Mutating an antibody Fv against a Hyphomicrobiales ferredoxin

The target is a ferredoxin from Hyphomicrobiales, or possibly one domain of it: MADGAFTVIDRAGASHLLPGIDGMSLMEILRAAEMPIKATCGGAAACGTCHVFVEPDYAARLPEPNEEEQDQLDHILCVEANSRLACQILWDKKKIDGLSVTLAPEE

The starting Fv, with heavy chain (HC) and light chain (LC) each numbered sequentially: VH: QVQLLESGAELARPGASVKLSCKASGYTFTYHRMQWVRQRPGQGLEWIGAINPRNGKTRYSQKFKGKATLTADTSSSTASMQLSSLASEDSAVYYCARSKGGLNYWGQGTSVTVSS VL: DIQMTQSPSSLSASLGGKVTITCKANQDVKGFVAWYQHKPGKGPRLLIYYASRLHSGISSRFSGSGSGRDYSFSISNLEPEDAATYYCLQSGSSPRTFGGGTKLEIK

Backbone model:
Amino acid sequence: MADGAFTVIDRAGASHLLPGIDGMSLMEILRAAEMPIKATCGGAAACGTCHVFVEPDYAARLPEPNEEEQDQLDHILCVEANSRLACQILWDKKKIDGLSVTLAPEE
Amino acid sequence: QVQLLESGAELARPGASVKLSCKASGYTFTYHRMQWVRQRPGQGLEWIGAINPRNGKTRYSQKFKGKATLTADTSSSTASMQLSSLASEDSAVYYCARSKGGLNYWGQGTSVTVSS
Amino acid sequence: DIQMTQSPSSLSASLGGKVTITCKANQDVKGFVAWYQHKPGKGPRLLIYYASRLHSGISSRFSGSGSGRDYSFSISNLEPEDAATYYCLQSGSSPRTFGGGTKLEIK
């Protein structure tokens, strides 16, 4: 795929290969692919709706959550070390081509 | 099992400083903010501030800016609060608490008594 | 700063009964309200987070609801161990702010 691709593991454990799309967040790409992730206003994903687990190797390559993302993560009970908000991860082929994420449980 | 162990009771004179500690165990210290809360005798709970142990960034209630200084030592998994220029109004029980969903685990509290 | 007006400041209720406590914010806190039980000599205990979600290990006798500026917390089938002071805390805006507390006596 011209802009790269990433893998999403859904809540049933099934793997899906999705295209990377420059200028879109992972949340937007997941929504466009009709993955079961609910939209919430303003990128402040309602606890668990935008929450994904990023494969640890790729999690280390991402910038740390800024304080606004951390504010939202603080409200999520099932948060883990590799938790991110998909709305806060912008597609960048050079950084994250081949990324794997798992949809977090709904809370 | 998550545990937050707070330092022992402090007795101080007006104008002094004290440093309270909160040692975390049972989870990865850098993954969750630590919050600080106090309760003065006969009063409700007051939020003091929070620290992100990963990057050391802090937030304070306006009332506690200049009074409280929050730090975190990742090598010892210990959050600390220094209270400066102590006055009788600073006599209280001080709690640390971990952020995860809410303030989901709390220390037992550290009593600070400021006597003239 | 957001002010949280908690009502009532105290109440007395019978075993097996039900009580309701309210917190009203002076601004929208977007559902980010948690409820705590505090007994003398112990650290507070998280009961409800994100307005209505029961924390792990907390009895379903505790419940919460609300949105925007108006939040409620209830205890059904009151037990002697429910005698405590209860607090709401908003985290929808920094700084976090507590309600004034409600002292519950069981008689």
């Amino acid at each position: 795929m011209a802009d790269g691709a990433f893998t999403v593991i859904d809540r049933a454990g099934a793997s899906h290969l999705l295209p990377g799309i420059d200028g879109m967040s992972l949340m937007e790409i997941l929504r466009a692919a009709e993955m079961p992730i609910k939209a919430t206003c303003g990128g402040a994903a309602a606890c668990g709706t935008c929450h994904v687990f990023v494969e640890p190797d790729y999690a280390a390559r991402l910038p740390e959550p800024n304080e606004e993302e951390q504010d939202q993560l603080d409200h999520i009970l099932c948060v883990e070390a590799n938790s991110r908000l998909a709305c806060q991860i912008l597609w960048d082929k050079k950084k994250i081509d081949g990324l794997s994420v798992t949809l977090a449980p709904e809370e | 099992q998550v545990q937050l162990l707070e330092s022992g009771a402090e007795l101080a004179r007006p104008g002094a400083s004290v440093k309270l500690s909160c040692k975390a165990s049972g989870y990865t210290f850098t993954y969750h903010r630590m919050q600080w809360v106090r309760q003065r005798p006969g009063q409700g709970l007051e939020w003091i501030g929070a620290i992100n142990p990963r990057n050391g960034k802090t937030r304070y209630s306006q009332k506690f800016k200049g009074k409280a200084t929050l730090t975190a030592d990742t090598s010892s998994s210990t959050a600390s609060m220094q209270l400066s220029s102590l006055a009788s109004e600073d006599s209280a029980v001080y709690y640390c608490a971990r952020s995860k969903g809410g303030l989901n685990y709390w220390g037992q509290g550290t009593s600070v008594t400021v006597s003239s | 700063d957001i002010q949280m007006t908690q009502s009532p400041s105290s109440l007395s209720a019978s075993l097996g009964g039900k009580v309701t406590i309210t917190c009203k914010a002076n601004q929208d806190v977007k559902g980010f309200v948690a409820w705590y039980q505090h007994k003398p000599g112990k650290g507070p205990r998280l009961l409800i987070y994100y307005a209505s979600r029961l924390h792990s290990g907390i009895s379903s006798r505790f419940s919460g609801s609300g949105s925007g500026r108006d939040y409620s917390f209830s205890i059904s089938n009151l037990e002697p161990e429910d005698a405590a002071t209860y607090y709401c805390l908003q985290s929808g805006s920094s700084p976090r702010t507590f309600g004034g507390g409600t002292k519950l006596e069981i008689k």

All structures and outcomes here are computed predictions, and none has been tested in the laboratory.

Round 1 pairs HC N52S with LC S91R. N52, in CDR-H2, hydrogen bonds to target E67, while S91, in CDR-L3, nestles against target H75 and bonds to it through both side chain and backbone. The pair comes out behind in the prediction and is dropped. S52 finds no lasting partner, and R91 touches target D71 and H75 but loses the backbone bond. Either mutation could be responsible.

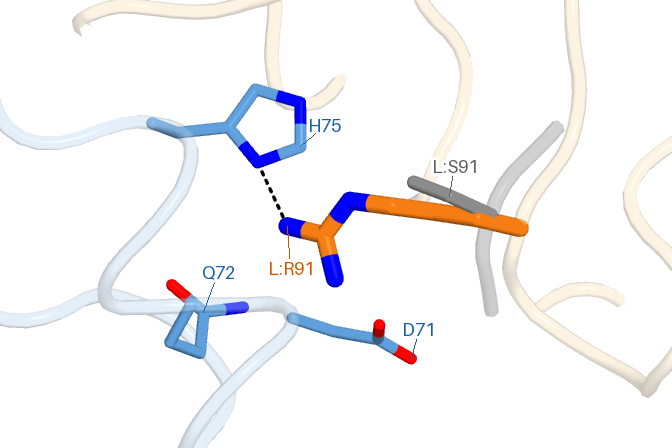
LC S91R near target D71, Q72 and H75, with the old binder overlaid on the new pose, the old side chain gray, the new one orange and target residues blue. Throughout, dashed lines are the polar contacts of just the one model drawn; the description keeps to bonds found in a majority of the models.

Round 2 tries HC N55R, replacing another CDR-H2 hydrogen bond partner of target E67. It is predicted to diminish binding sharply and is set aside. R55 only grazes target E64. Arginine might seem suited to this acidic patch, but it is probably too long to bond where asparagine does.

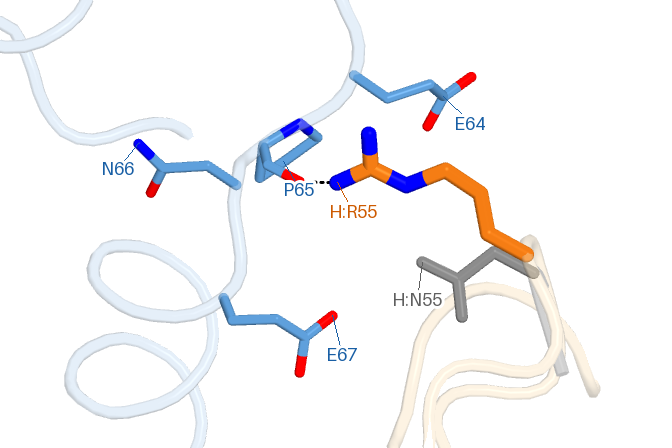
HC N55R with target E64, P65, N66 and E67.

In round 3, LC F32E replaces a CDR-L1 ring that rests against target H75. The mutation is predicted to be very harmful and is discarded. E32 merely brushes target A46, Q72 and H75, and LC S91 loses its backbone bond to H75. The histidine appears to need an aromatic neighbor.

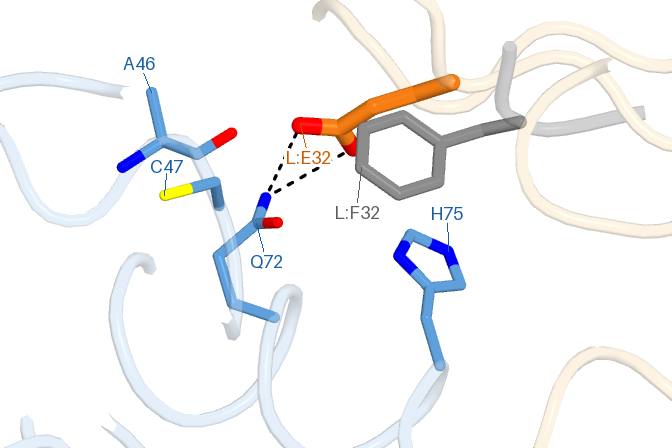
LC F32E with target A46, C47, Q72 and H75.

Round 4 makes HC N52L, at the asparagine bonded to target E67. It comes out ahead in the prediction and enters the parent sequence. L52 lies against target Q70, HC R54 gains a salt bridge to target E64 and a hydrogen bond to Q70, and HC R59 gains a salt bridge to E67. The nonpolar contact may settle the loop so that its arginines engage better.

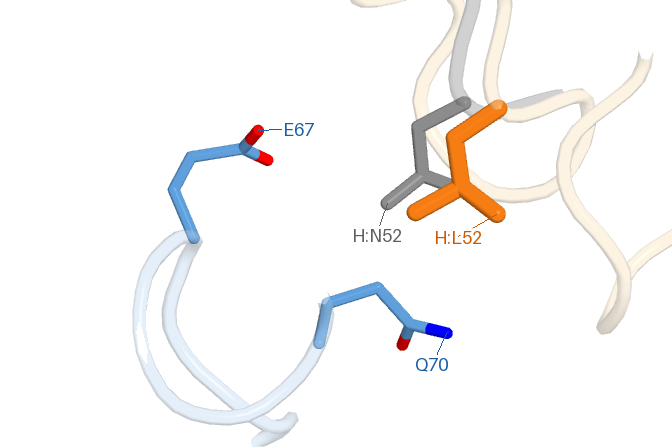
HC N52L with target E67 and Q70.

Round 5 combines HC K57N and LC H55M. K57, in CDR-H2, now hardly reaches target E67, and H55, in CDR-L2, leans on target L77. Together they are predicted to boost binding, and both join the parent sequence. N57 hydrogen bonds to E67, while M55 keeps the L77 contact with a more hydrophobic side chain. Both changes make chemical sense, but their contributions cannot be separated.

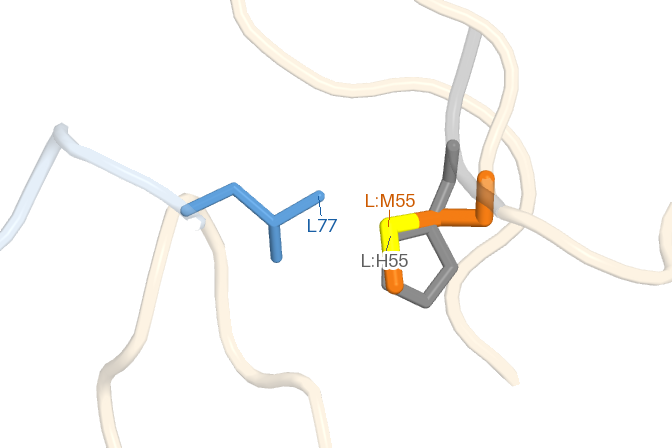
LC H55M with target L77.

Round 6 introduces HC R54D and LC Y49W. R54 forms a salt bridge with target E64 and hydrogen bonds to Q70 and the P65 backbone. Y49, a framework residue, contacts target L77 and bonds to E107. The pair falls far behind in the prediction and is rejected. The complex cannot be modelled reliably, so the new contacts are unknown. Aspartate may repel E64, and tryptophan may be too bulky beside L77.

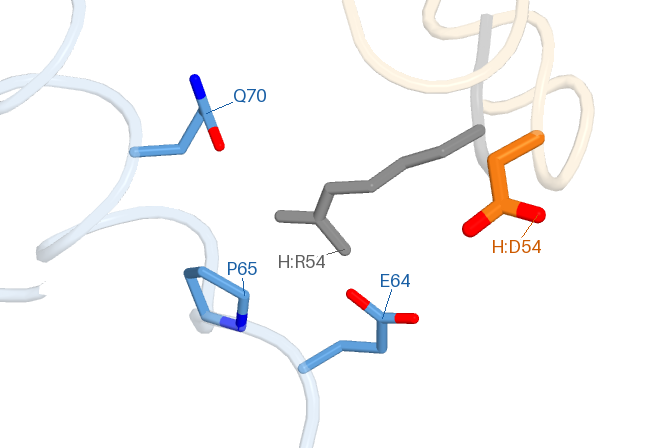
HC R54D, overlaid on the parent's pose, with target E64, P65 and Q70.

Round 7 changes CDR-H3 with HC G101R and G102T. G101 makes a backbone-to-backbone hydrogen bond with target D74, which G102 just skims. The predicted harm is large, and both glycines stay. No dependable binding geometry emerges. Added side chains may crowd this close approach or distort the loop.

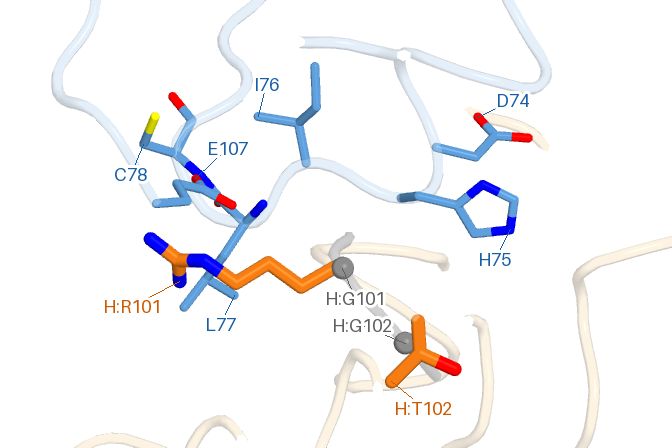
HC G101R and G102T, overlaid on the parent's pose, with target D74, H75, I76, L77, C78 and E107.

Round 8 tests LC Y49N, at the tyrosine that contacts target L77 and E107. Predicted binding drops steeply, so the parent sequence stands. N49 loses both partners and only brushes target H75, while HC L52 and R54 let go of target Q70. Asparagine is probably too short and polar to do the ring's job.

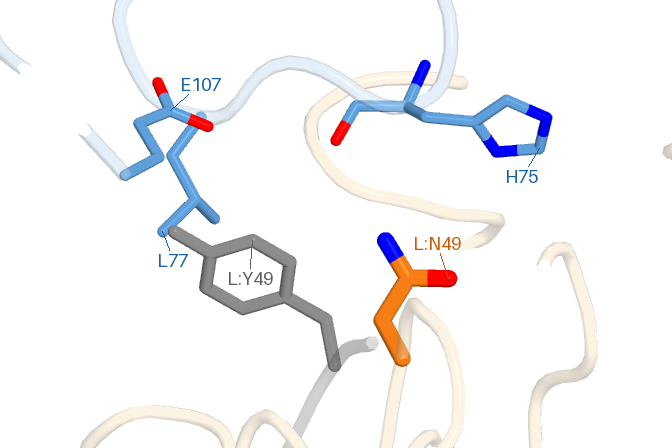
LC Y49N with target H75, L77 and E107.

Round 9 makes LC P95T at a CDR-L3 position with no consistent target contact. It is predicted to be harmless but brings no gain, and is not kept. T95 also stays clear of the target, which likely explains the tolerance, although HC S99 loses its contact with target D74.

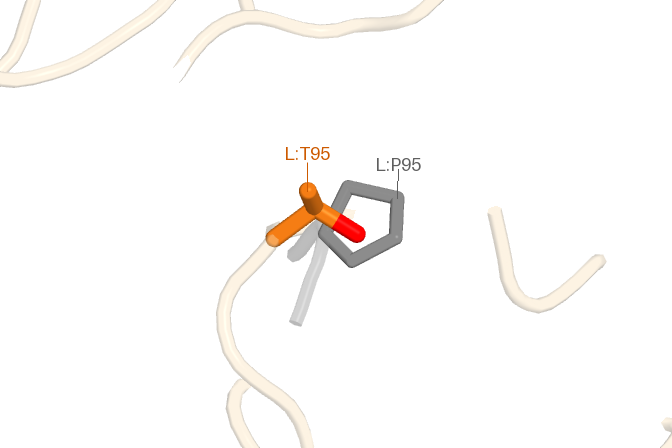
LC P95T, with no target residue close enough to draw.

Round 10 joins the reversion HC L52N to HC K100R. L52 touches target Q70, while K100, in CDR-H3, lies along target V79 and bonds to the backbone of L77 and V79. The pair comes out far behind in the prediction and is dropped. N52 regains target E67, but the R54 bond to Q70 and R59 bridge to E67 from round 4 disappear. R100 holds L77 and loses V79. The reversion probably costs something, leaving arginine's share uncertain.

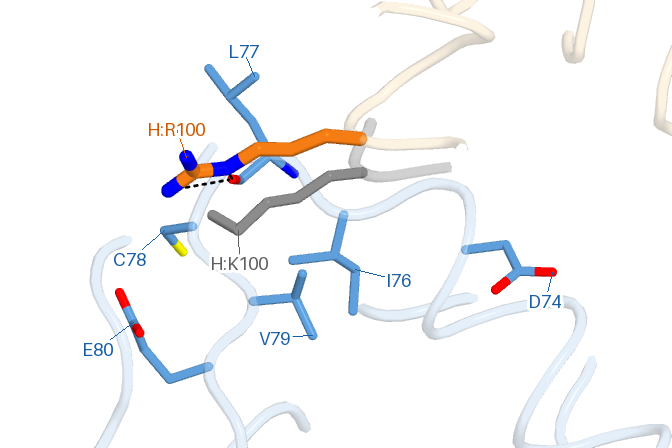
HC K100R with target D74, I76, L77, C78, V79 and E80.

Round 11 couples HC N57Q with LC Y49N. N57 bonds to target E67, and Y49 contacts target L77 and E107. The combination is predicted to be very harmful, and neither mutation is retained. The longer Q57 only skims target P65 and E67, and N49 again loses both partners. Y49N alone is heavily penalized in round 8, so this says little about glutamine.

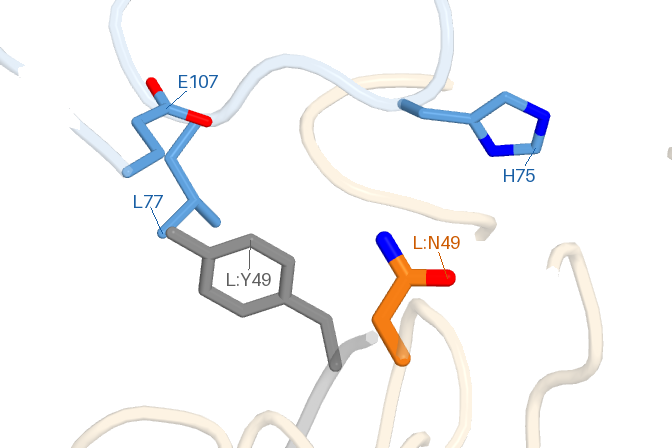
LC Y49N with target H75, L77 and E107.

In round 12, HC Y31K replaces a CDR-H1 tyrosine resting on target A81. It is predicted to diminish binding greatly, and tyrosine stays. K31 still touches A81, so the contacts do not explain the loss. A broad ring may simply cover alanine better than a flexible, charged chain.

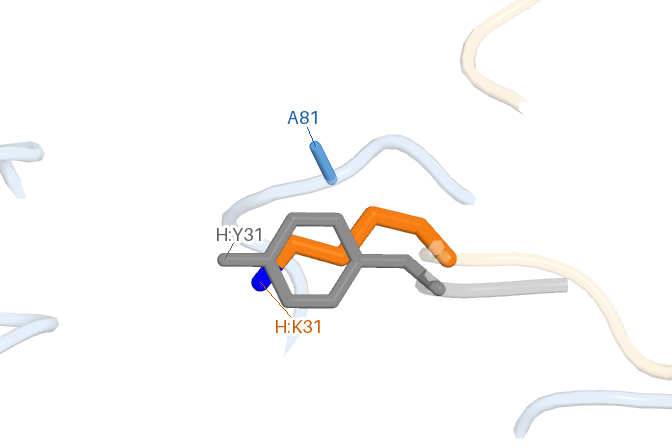
HC Y31K with target A81.

Round 13 tries HC K100F, at the lysine bonded to the backbone of target L77 and V79. The variant lands far behind in the prediction and is discarded. Its placement on the target is uncertain. A rigid ring with no hydrogen bond donor is plausibly a poor match for exposed backbone carbonyls.

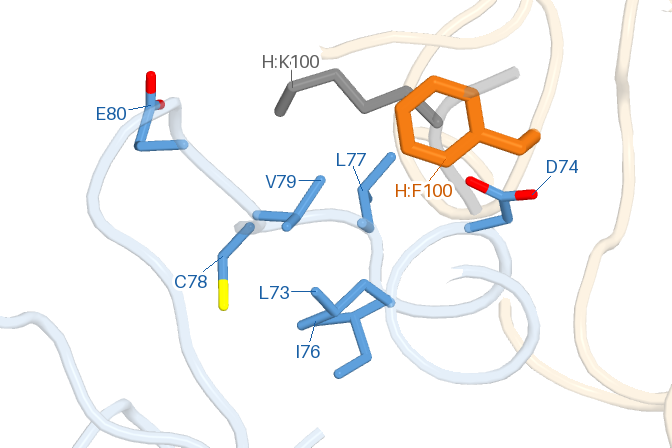
HC K100F, overlaid on the parent's pose, with target L73, D74, I76, L77, C78, V79 and E80.

Round 14 brings HC T28S and LC F32Y. T28, in CDR-H1, scarcely reaches target A81, and F32 sits against target H75. The pair is predicted to be helpful, and both enter the parent sequence. S28 remains peripheral, while Y32 keeps H75 and adds hydrogen bonds to target Q72 and the A46 backbone. The new hydroxyl is the likelier cause, though it is not tested alone.

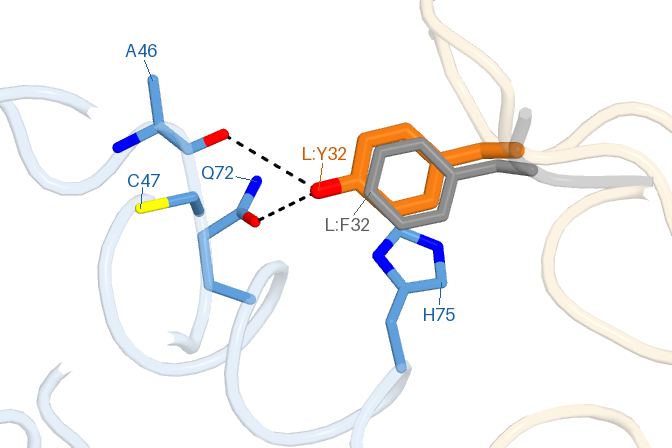
LC F32Y with target A46, C47, Q72 and H75.

Round 15 makes HC S28L and R54Y. S28 grazes target A81, and R54 forms a salt bridge with target E64 and bonds to Q70. Predicted binding falls sharply, and the parent sequence is unchanged. L28 is still peripheral, while Y54 touches E64 but makes neither polar interaction. Losing those probably matters most, although S28L may contribute.

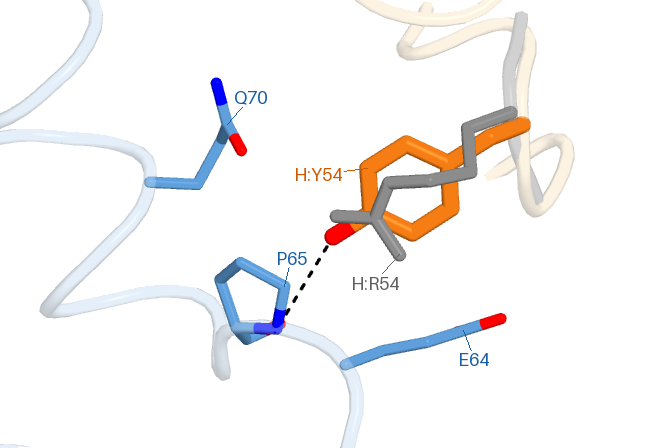
HC R54Y with target E64, P65 and Q70.

The best design is therefore that of round 14, carrying HC T28S, N52L and K57N with LC F32Y and H55M. It comes out far ahead of the start in the prediction, with a confidently modelled interface.

Its sequence is: VH: QVQLLESGAELARPGASVKLSCKASGYSFTYHRMQWVRQRPGQGLEWIGAILPRNGNTRYSQKFKGKATLTADTSSSTASMQLSSLASEDSAVYYCARSKGGLNYWGQGTSVTVSS VL: DIQMTQSPSSLSASLGGKVTITCKANQDVKGYVAWYQHKPGKGPRLLIYYASRLMSGISSRFSGSGSGRDYSFSISNLEPEDAATYYCLQSGSSPRTFGGGTKLEIK

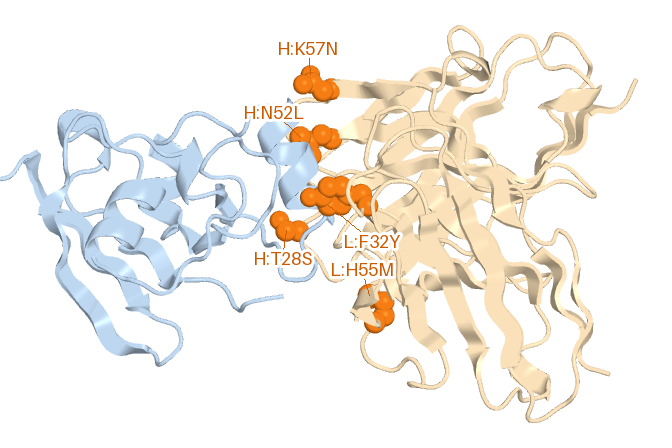
The final complex, with the target pale blue, the binder pale orange and side chains that differ from the start as orange spheres.

Against this ferredoxin, the predictions favor well-placed positive charge over the acidic E64, E67, D71 and D74, supplied by HC R33, R54 and R59. Between these arginines, the preferred design has a nonpolar HC L52 against target Q70 and a short amide, HC N57, bonding to E67. Extra charge is not enough in itself, as HC N55R shows.

Target H75 is best met by an aromatic ring at LC 32, apparently tyrosine, alongside the small LC S91. Target L77 and E107 favor the ring and hydroxyl of LC Y49, supported by LC M55 and R53 respectively. Target A81 favors HC Y31, and the backbone from D74 to V79 is held by HC K100 and G101.

The predictions argue against trading the interface aromatics for charged or small polar residues, and against a ring at HC 100. With less certainty, because these mutations come in pairs, they also discourage replacing HC R54 or enlarging the CDR-H3 glycines.